Student: How does a nanobody grip a surface that mixes greasy and aromatic side chains with charges of both signs? That is the problem posed by this site on a SnoaL-like domain-containing protein from Myroides.

The target sequence is: MSNLELGKQQVIDFHINIQTWFNGTASNKEVLYKAIVNTFDPSFKMTNGDGNSVSYDAFTQWLPTVYGKFPTRQVEVKELKGYATFSHIIVEYIEIQQTEGIRTERESSAVFTLKDQQAIWYNLIERWV

The starting nanobody, numbered sequentially rather than by an antibody scheme, is: QVQLVESGGGLVQAGASLRLSCAASGSTFSISSYAVGWYRQAPGKQRELVAAIIAPNGRTNYADSVKGRFTISRDRAKNMVYLQMNSLKPEDTAVYYCNFIILDFGPDGISWGQGTQVTVSS

The two are predicted to dock like this:
């Protein structure tokens, strides 16, 4: 896989995993938790659409509190595009969530680093559409 | 954990208007940071979404059955969400619920309040 394809696949894989997490349908909760958090750099930061910063520690502490709490939530991504260097990958995409009939869209810009031919989440910026 | 209190329901005749209110308590969040919806559940039916604010700029979405008759709105200063229901029909009879959807990180899942009964007589 090219570096860009590694980044795009990581975006896709994360959103499949986080949907499963929200729905509470993991075959093994602990395995899924590690599959999610081990793809993030410990220095990861996210800026959400309201301008608030969320750290790796905040994200990883939040995950256990929401397992299975959104059984109807659907999460998908579309319009993935970007580029990669030898050391970093940038992917832009549209994230769509639907929860209890309410559908939202956010434009996302993600930065990944490369570690052992794996894309590792480093930074994420979201904007409301 | 956010607590939701719906109010403003009642018994009215067809063609009347009602304004429902939704208060969120136990939270310091701004409702501008959340999506919010009004839902209704008639006897023997599944709960359905009737109106929503889906973005911080106030963009809305409505079920076809209520378009042109119902208006969702918010008062940011009071942390309140409203549903203005005009030209009410017997088919609008239901228990009405509000809910806030946390779009980013938050401590709790979805929980439903007691709702407010709207009964529309012919």
């Amino acid at each position: 896989m090219s570096n860009l394809e590694l980044g795009k696949q990581q975006v896709i894989d994360f959103h499949i995993n986080i949907q499963t997490w929200f729905n509470g349908t993991a075959s093994n909760k602990e395995v899924l938790y590690k599959a999610i958090v081990n793809t993030f750099d410990p220095s990861f930061k996210m800026t959400n659409g309201d301008g608030n910063s969320v750290s790796y520690d905040a994200f990883t502490q939040w995950l256990p509190t929401v397992y299975g709490k959104f059984p109807t939530r659907q999460v998908e991504v579309k319009e993935l595009k970007g580029y990669a260097t030898f050391s970093h990958i940038i992917v832009e995409y549209i994230e769509i969530q639907q929860t209890e009939g309410i559908r939202t869209e956010r434009e996302s810009s993600a930065v990944f680093t490369l570690k052992d031919q794996q894309a590792i989440w480093y930074n994420l910026i979201e904007r409301w559409v | 954990q956010v607590q939701l209190v719906e109010s403003g329901g009642g018994l009215v005749q067809a063609g009347a208007s009602l304004r429902l209110s939704c208060a969120a308590s136990g939270s310091t969040f701004s409702i501008s940071s959340y999506a919010v919806g009004w839902y209704r559940q008639a006897p023997g039916k599944q709960r359905e979404l009737v109106a929503a604010i889906i973005a911080p700029n106030g963009r809305t979405n409505y079920a076809d059955s209520v378009k042109g008759r119902f208006t969702i709105s918010r008062d940011r200063a009071k942390n309140m969400v409203y549903l203005q229901m005009n030209s009410l029909k017997p088919e609008d009879t239901a228990v009405y619920y509000c809910n806030f959807i946390i779009l980013d990180f938050g401590p709790d899942g979805i929980s439903w309040g007691q709702g407010t009964q709207v009964t529309v007589s012919s």

Tutor: It has to cover the nonpolar patches without stranding a charge. The structures and binding effects we discuss are a model's predictions, plausible guesses rather than measurements.

Student: The binder's Asp104, in CDR3, hydrogen-bonds to the target's Asn48 and forms a salt bridge with Arg106, but also sits near the acidic Asp50 and Glu126. What does Asp104→Gly do?

Tutor: It ranks about the same, so the starting design remains the running best. Glycine only grazes the target's Trp62. In this setting, losing the attractions may be offset by relief from repulsion.

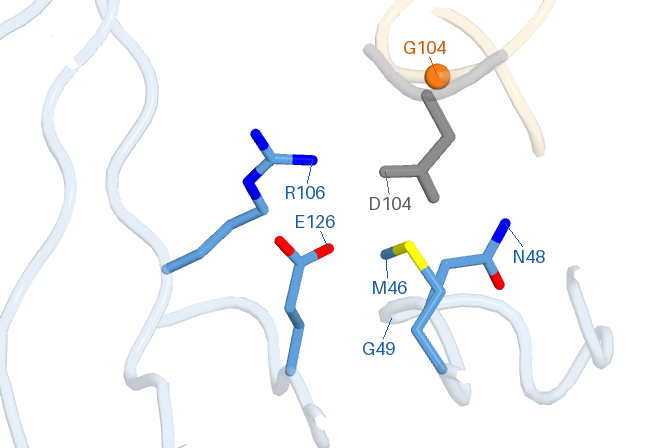
Asp104→Gly near the target's Asn48, Arg106 and Glu126, with the old side chain gray, the new one orange and target residues blue. Dashes in these pictures mark polar contacts in a single prediction; the text goes by what most predictions agree on, which may be fewer bonds.

Student: Also in CDR3, Ile101 packs against the target's Thr99 and Ile102. How about Ile101→Arg?

Tutor: That mutant is predicted to bind far worse, and has no reliable placement on the target. A long, charged side chain probably suits this small, largely nonpolar contact poorly.

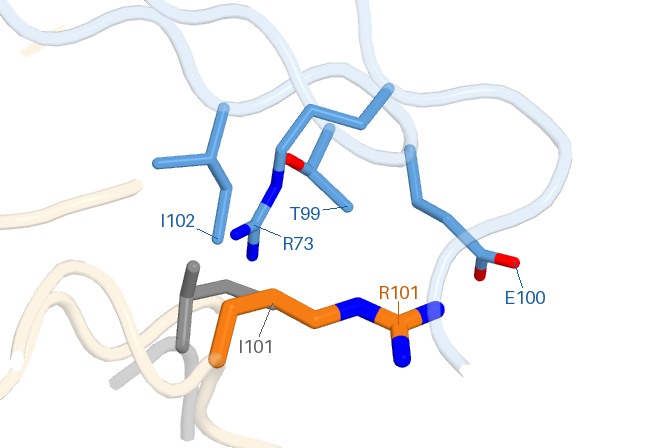
Ile101→Arg beside the target's Arg73, Thr99, Glu100 and Ile102.

Student: Ile54 in CDR2 only brushes the target's Ile102, Arg103 and Thr104. What happens with Ile54→Arg?

Tutor: It ranks far worse, with an uncertain pose. Arginine may crowd the interface or repel the target's Arg103. A light contact does not mean that anything will fit.

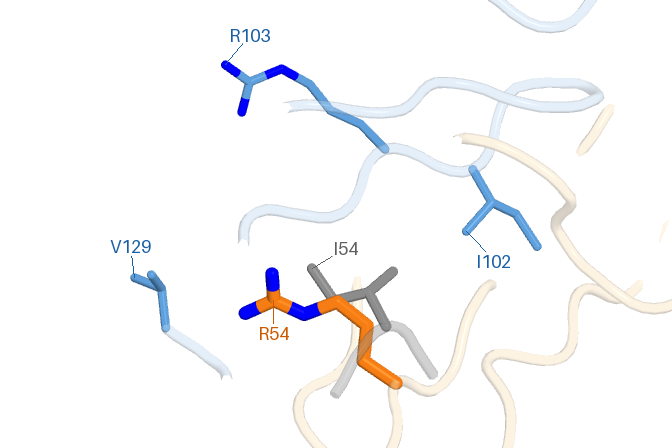
Ile54→Arg, laid onto the earlier pose, near the target's Ile102, Arg103 and Val129.

Student: In CDR1, Ser33 hydrogen-bonds to the target's Asp50, and Ala35 lightly touches the target's Ile102. What about Ser33→Gly/Ala35→Ser?

Tutor: The pair ranks worse and settles into no dependable pose. Removing a hydroxyl near the acid could hurt, as could adding one beside a hydrocarbon, but the two effects cannot be separated.

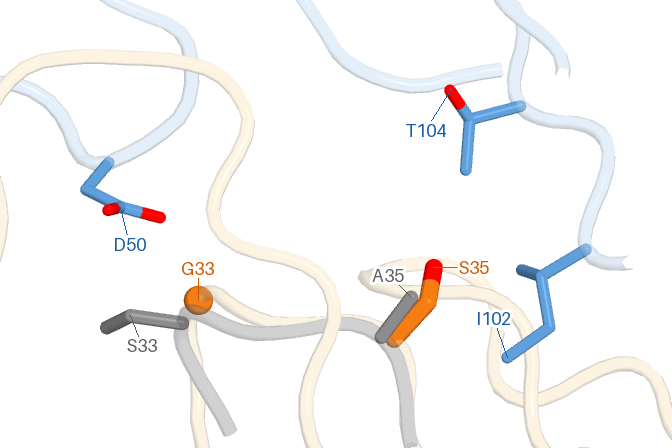
Ser33→Gly/Ala35→Ser with the target's Asp50, Ile102 and Thr104.

Student: Gly106 in CDR3 just grazes the target's Trp62. How does Gly106→Phe fare?

Tutor: Predicted binding is worse. The phenylalanine makes no more than the same glancing contact, so the loop may give up glycine's backbone freedom for nothing.

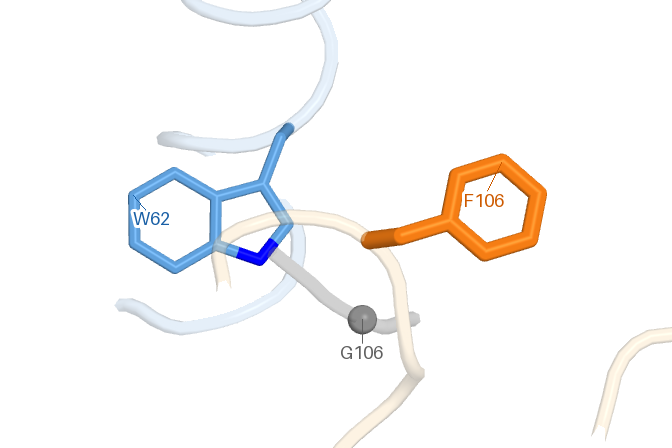
Gly106→Phe beside the target's Trp62.

Student: Its neighbor Phe105 nestles against the target's Met46, Val54, Phe59 and Trp62. And Phe105→Ser?

Tutor: It ranks worse, and its position on the target becomes uncertain. Those four residues form a hydrophobic pocket that a small, polar serine presumably cannot fill.

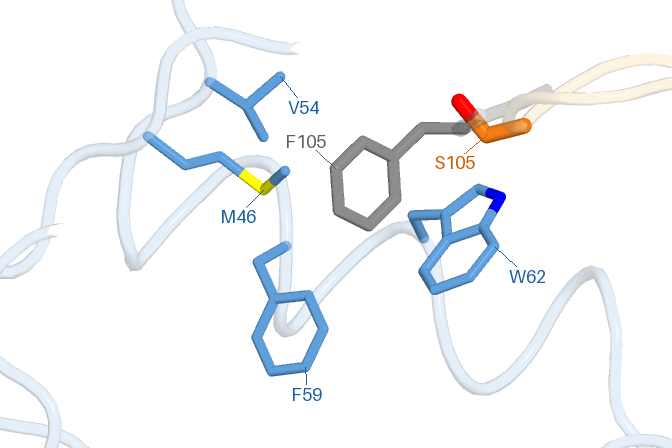
Phe105→Ser among the target's Met46, Val54, Phe59 and Trp62.

Student: Pro56 in CDR2 rests on the target's Trp128. What comes of Pro56→Asp?

Tutor: A far worse ranking, with no trustworthy pose. A carboxylate is a poor partner for the face of an aromatic ring, and the target's nearby Asp50 may repel it too.

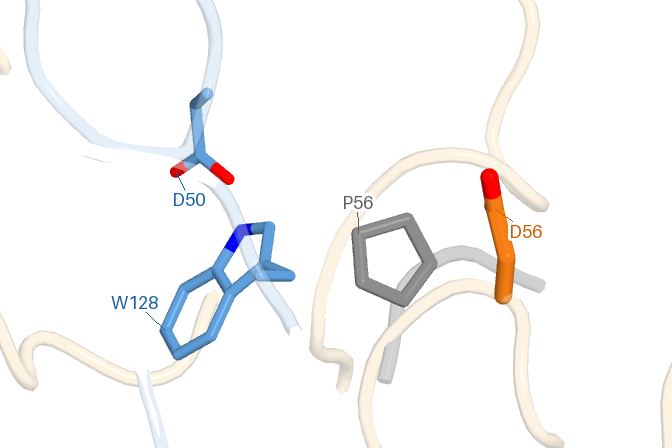
Pro56→Asp near the target's Asp50 and Trp128.

Student: Back to the binder's Asp104, with its bonds to the target's Asn48 and Arg106. What about Asp104→Leu?

Tutor: This mutant is predicted to bind far worse, and it too lacks a reliable pose. Glycine gives up the same bonds without this penalty, so the likely trouble is nonpolar bulk among polar neighbors. We still have the starting design as the running best.

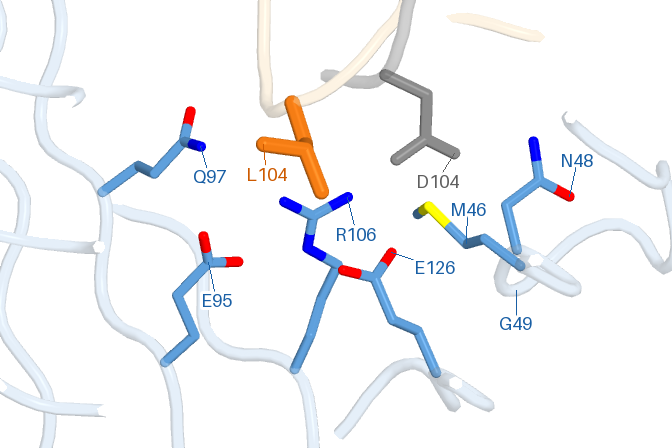
Asp104→Leu, laid onto the earlier pose, near the target's Asn48, Arg106 and Glu126.

Student: Ser30 in CDR1 has no lasting contact with the target. What does Ser30→Thr do?

Tutor: It ranks better and becomes the running best. Threonine makes no steady contact either, so the contacts do not explain the gain. An effect on the loop's shape is possible.

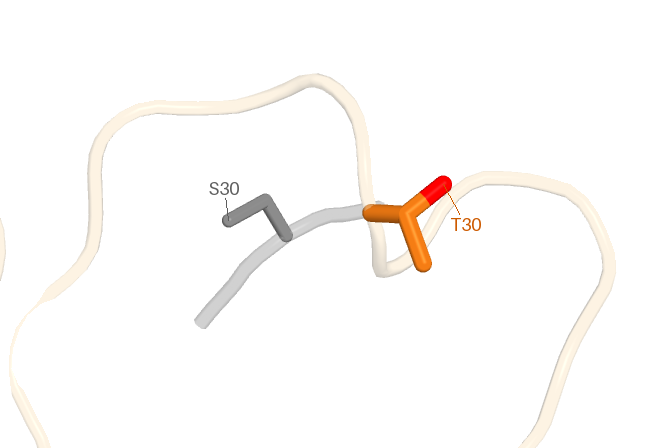
Ser30→Thr, with the old binder laid onto the new pose and no target residue close enough to draw.

Student: With Thr30 in place, Asp104 still bonds to the target's Asn48 and Arg106. How does Asp104→Leu do here?

Tutor: Far worse again in the ranking. Leucine packs against the target's Trp62 and the pose shifts. The binder's Asn57 loses a hydrogen bond to the backbone of the target's Val129, while the binder's Leu103 loses its contacts with Thr104 and Arg106. Accommodating leucine seems to pull other parts out of register.

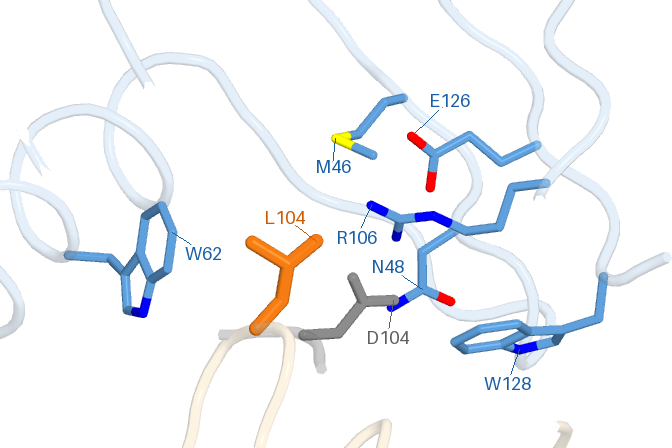
Asp104→Leu with the target's Asn48, Trp62, Arg106 and Glu126.

Student: In the running best, Leu103 packs on the target's Thr104 and Trp128, and its backbone bonds to Arg106. Asp104 has its same polar partners. What about Leu103→Trp/Asp104→Trp?

Tutor: Together they rank worse. Trp103 lies against the target's Gln97, Arg106 and Trp128, and Trp104 reaches Met46, Phe59 and Trp62. But Asp104's bonds are gone, as are the hydrogen bonds from the binder's Ser33 and Asn57. The new packing apparently fails to repay those losses, though neither substitution can be blamed alone.

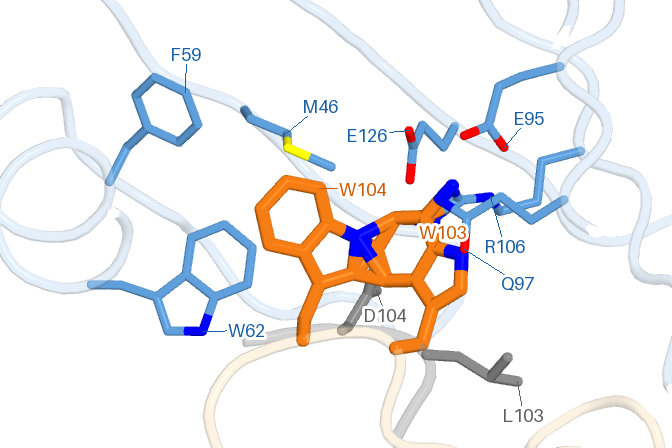
Leu103→Trp/Asp104→Trp with the target's Met46, Phe59, Trp62, Gln97 and Arg106.

Student: In CDR1, Ile31 makes no steady target contact, and Val36 hardly touches the target's Ile102. What happens with Ile31→Phe/Val36→Met?

Tutor: The mutant is predicted to bind better, and both substitutions join the running best. Neither adds a contact itself. However, the binder's Ser33 now packs on and hydrogen-bonds to the target's Trp128, and the binder's Ile102 packs on the target's Phe70. The pair may reposition the loops, but we cannot say which one matters.

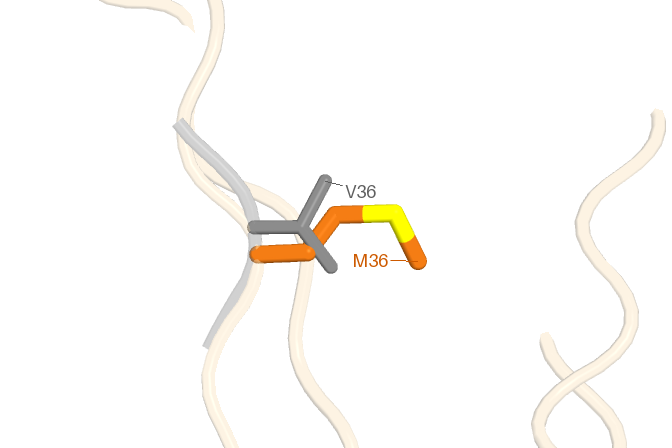
The Val36→Met substitution, with no target residue close enough to draw.

Student: Now Asp104 hydrogen-bonds to the target's Asn48 and lies near Asp50 and Glu126, without a salt bridge. What does Asp104→Gly do in this background?

Tutor: Here it ranks worse, so aspartate stays. Glycine merely brushes the target's Arg106. The bond to Asn48, or a less flexible loop, may count for more in this arrangement. A substitution that is neutral in one design need not be neutral in the next.

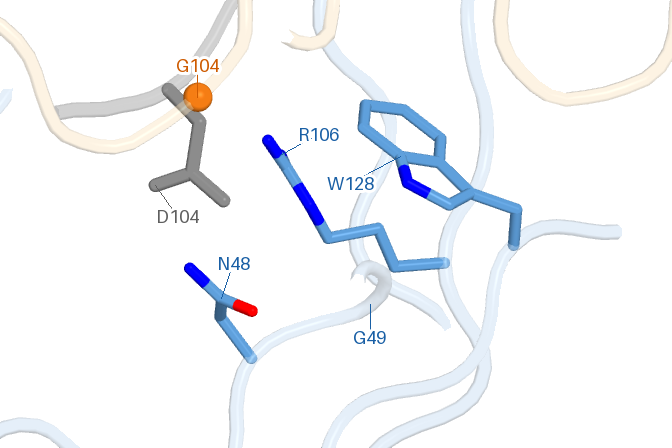
Asp104→Gly near the target's Asn48, Arg106 and Trp128.

Student: Ala52 in CDR2 packs against the target's Ile102. How about Ala52→Met?

Tutor: Its predicted binding is worse. Methionine keeps that contact, and the backbone of the binder's Leu103 gains a bond to the target's Gln97. Yet the binder's Ala35 parts from the target's Ile102, Leu49 from Gly101, and Asn57 from Val129. The longer side chain probably props the surfaces apart.

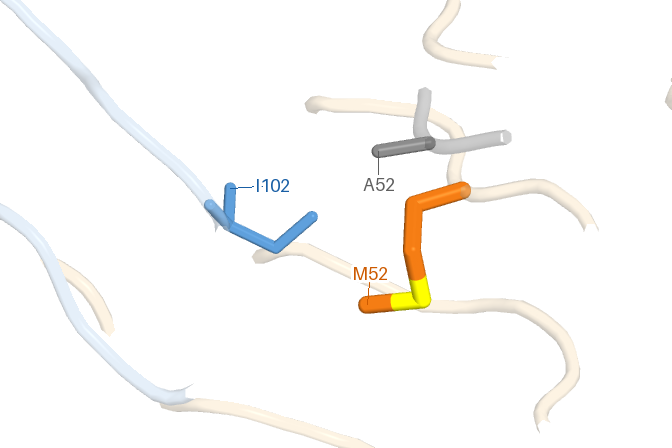
Ala52→Met against the target's Ile102.

Student: The binder's Leu103 still lies on the target's Thr104 and Trp128, with a backbone bond to Arg106. What about Leu103→Arg?

Tutor: It ranks far worse. Arginine does form a salt bridge with the target's Glu95 and a hydrogen bond to Gln97, but it also presses against the positively charged Arg106. Meanwhile the binder's Ser33 loses Trp128, and Ala35 loses the target's Ile102. Repulsion and bulk likely outweigh the new bonds.

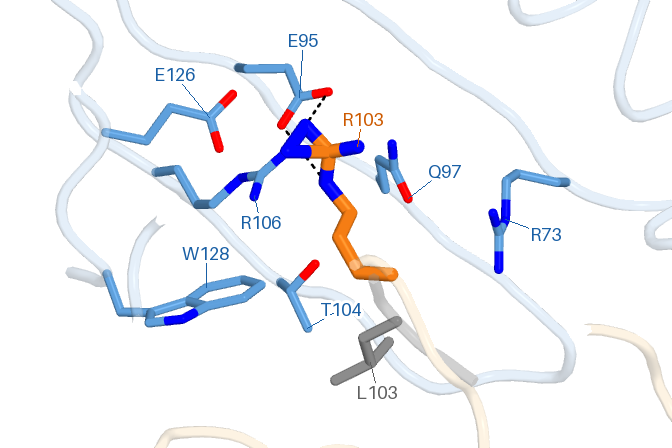
Leu103→Arg among the target's Glu95, Gln97, Arg106 and Trp128.

Student: The binder's own Ile102, in CDR3, packs on the target's Phe70, and its backbone bonds to Arg73. What does Ile102→Asp do?

Tutor: It ranks better and is carried into the running best. Aspartate keeps both contacts, and the binder's Pro107 gains a backbone hydrogen bond with the target's Lys69. An acid may suit the neighborhood of Arg73 and Lys69, although no salt bridge appears.

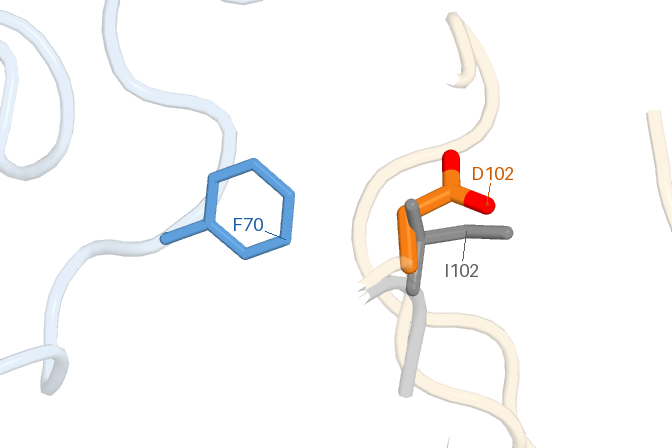
Ile102→Asp beside the target's Phe70.

Student: The binder's Pro56 still rests on the target's Trp128. How does Pro56→His fare?

Tutor: It is predicted to bind better, giving a new running best. Histidine also packs on Trp128, and the backbone of the binder's Leu103 gains a bond to the target's Gln97. Some packing by the binder's Ala35, Ile54 and Leu103 is lost, so the contacts explain the gain only partly. Unlike aspartate, histidine offers a ring without a negative charge, which plausibly suits tryptophan.

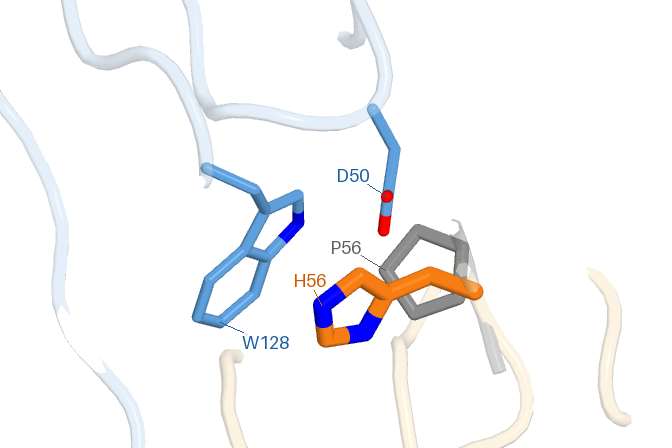
Pro56→His near the target's Asp50 and Trp128.

Student: The binder's Thr30 still has no steady target contact. And Thr30→Leu?

Tutor: The ranking is essentially unchanged, so threonine stays. Leucine makes no lasting contact either, and the contacts give no reason to prefer one over the other.

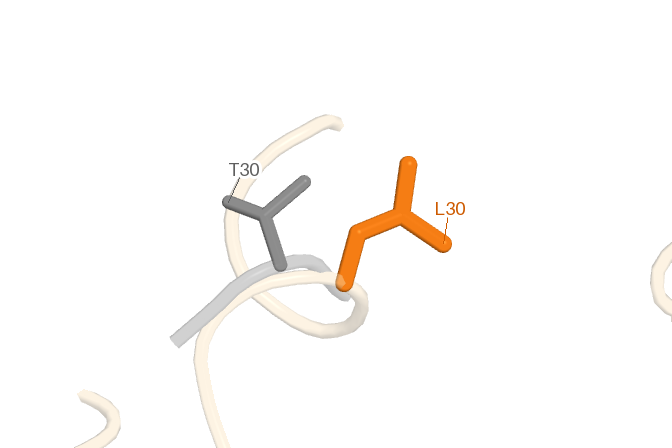
Thr30→Leu, with no target residue close enough to draw.

Student: Which design comes out best overall?

Tutor: The one carrying Ser30→Thr/Ile31→Phe/Val36→Met/Pro56→His/Ile102→Asp. It ranks far better than the start, and its interface is predicted with confidence.

Its sequence is: QVQLVESGGGLVQAGASLRLSCAASGSTFTFSSYAMGWYRQAPGKQRELVAAIIAHNGRTNYADSVKGRFTISRDRAKNMVYLQMNSLKPEDTAVYYCNFIDLDFGPDGISWGQGTQVTVSS

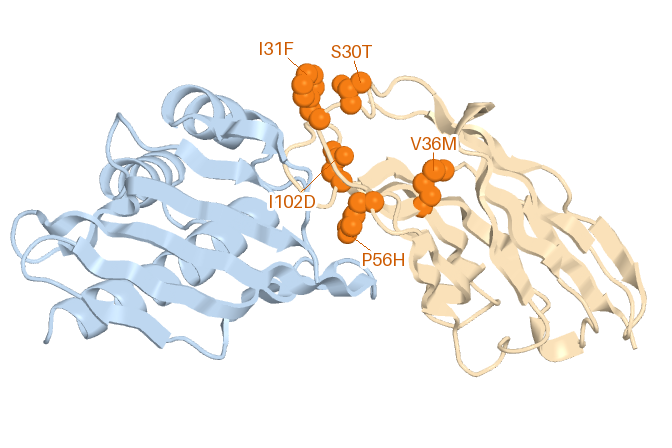
The final complex, with the target pale blue, the binder pale orange and the side chains that differ from the start as orange spheres.

Student: So what does this target want from a binder?

Tutor: The predictions favor an interface built around CDR3. The binder's Phe105 fills the pocket of the target's Met46, Val54, Phe59 and Trp62. Beside it, Asp104 pairs with the target's Asn48 and Arg106, and a flexible Gly106 follows. Binder positions 101 and 103 suit aliphatic side chains, while 102 suits an acid near the target's Arg73.

Around that loop, they favor a ring such as histidine at binder position 56, joining Ser33 against the target's Trp128. A small Ala52 and a nonpolar Ile54 fit against the target's Ile102. The framework's Tyr39 and Trp112 cover the target's Glu100, though neither is varied here. Thr30 and the Phe31/Met36 pair seem to help indirectly.

They disfavor arginine at binder positions 54, 101 and 103, aspartate at 56, serine at 105, leucine or glycine at 104, and added bulk at 52 or 106. On this surface, a new salt bridge or larger side chain seems a poor trade when it disturbs the contacts around it.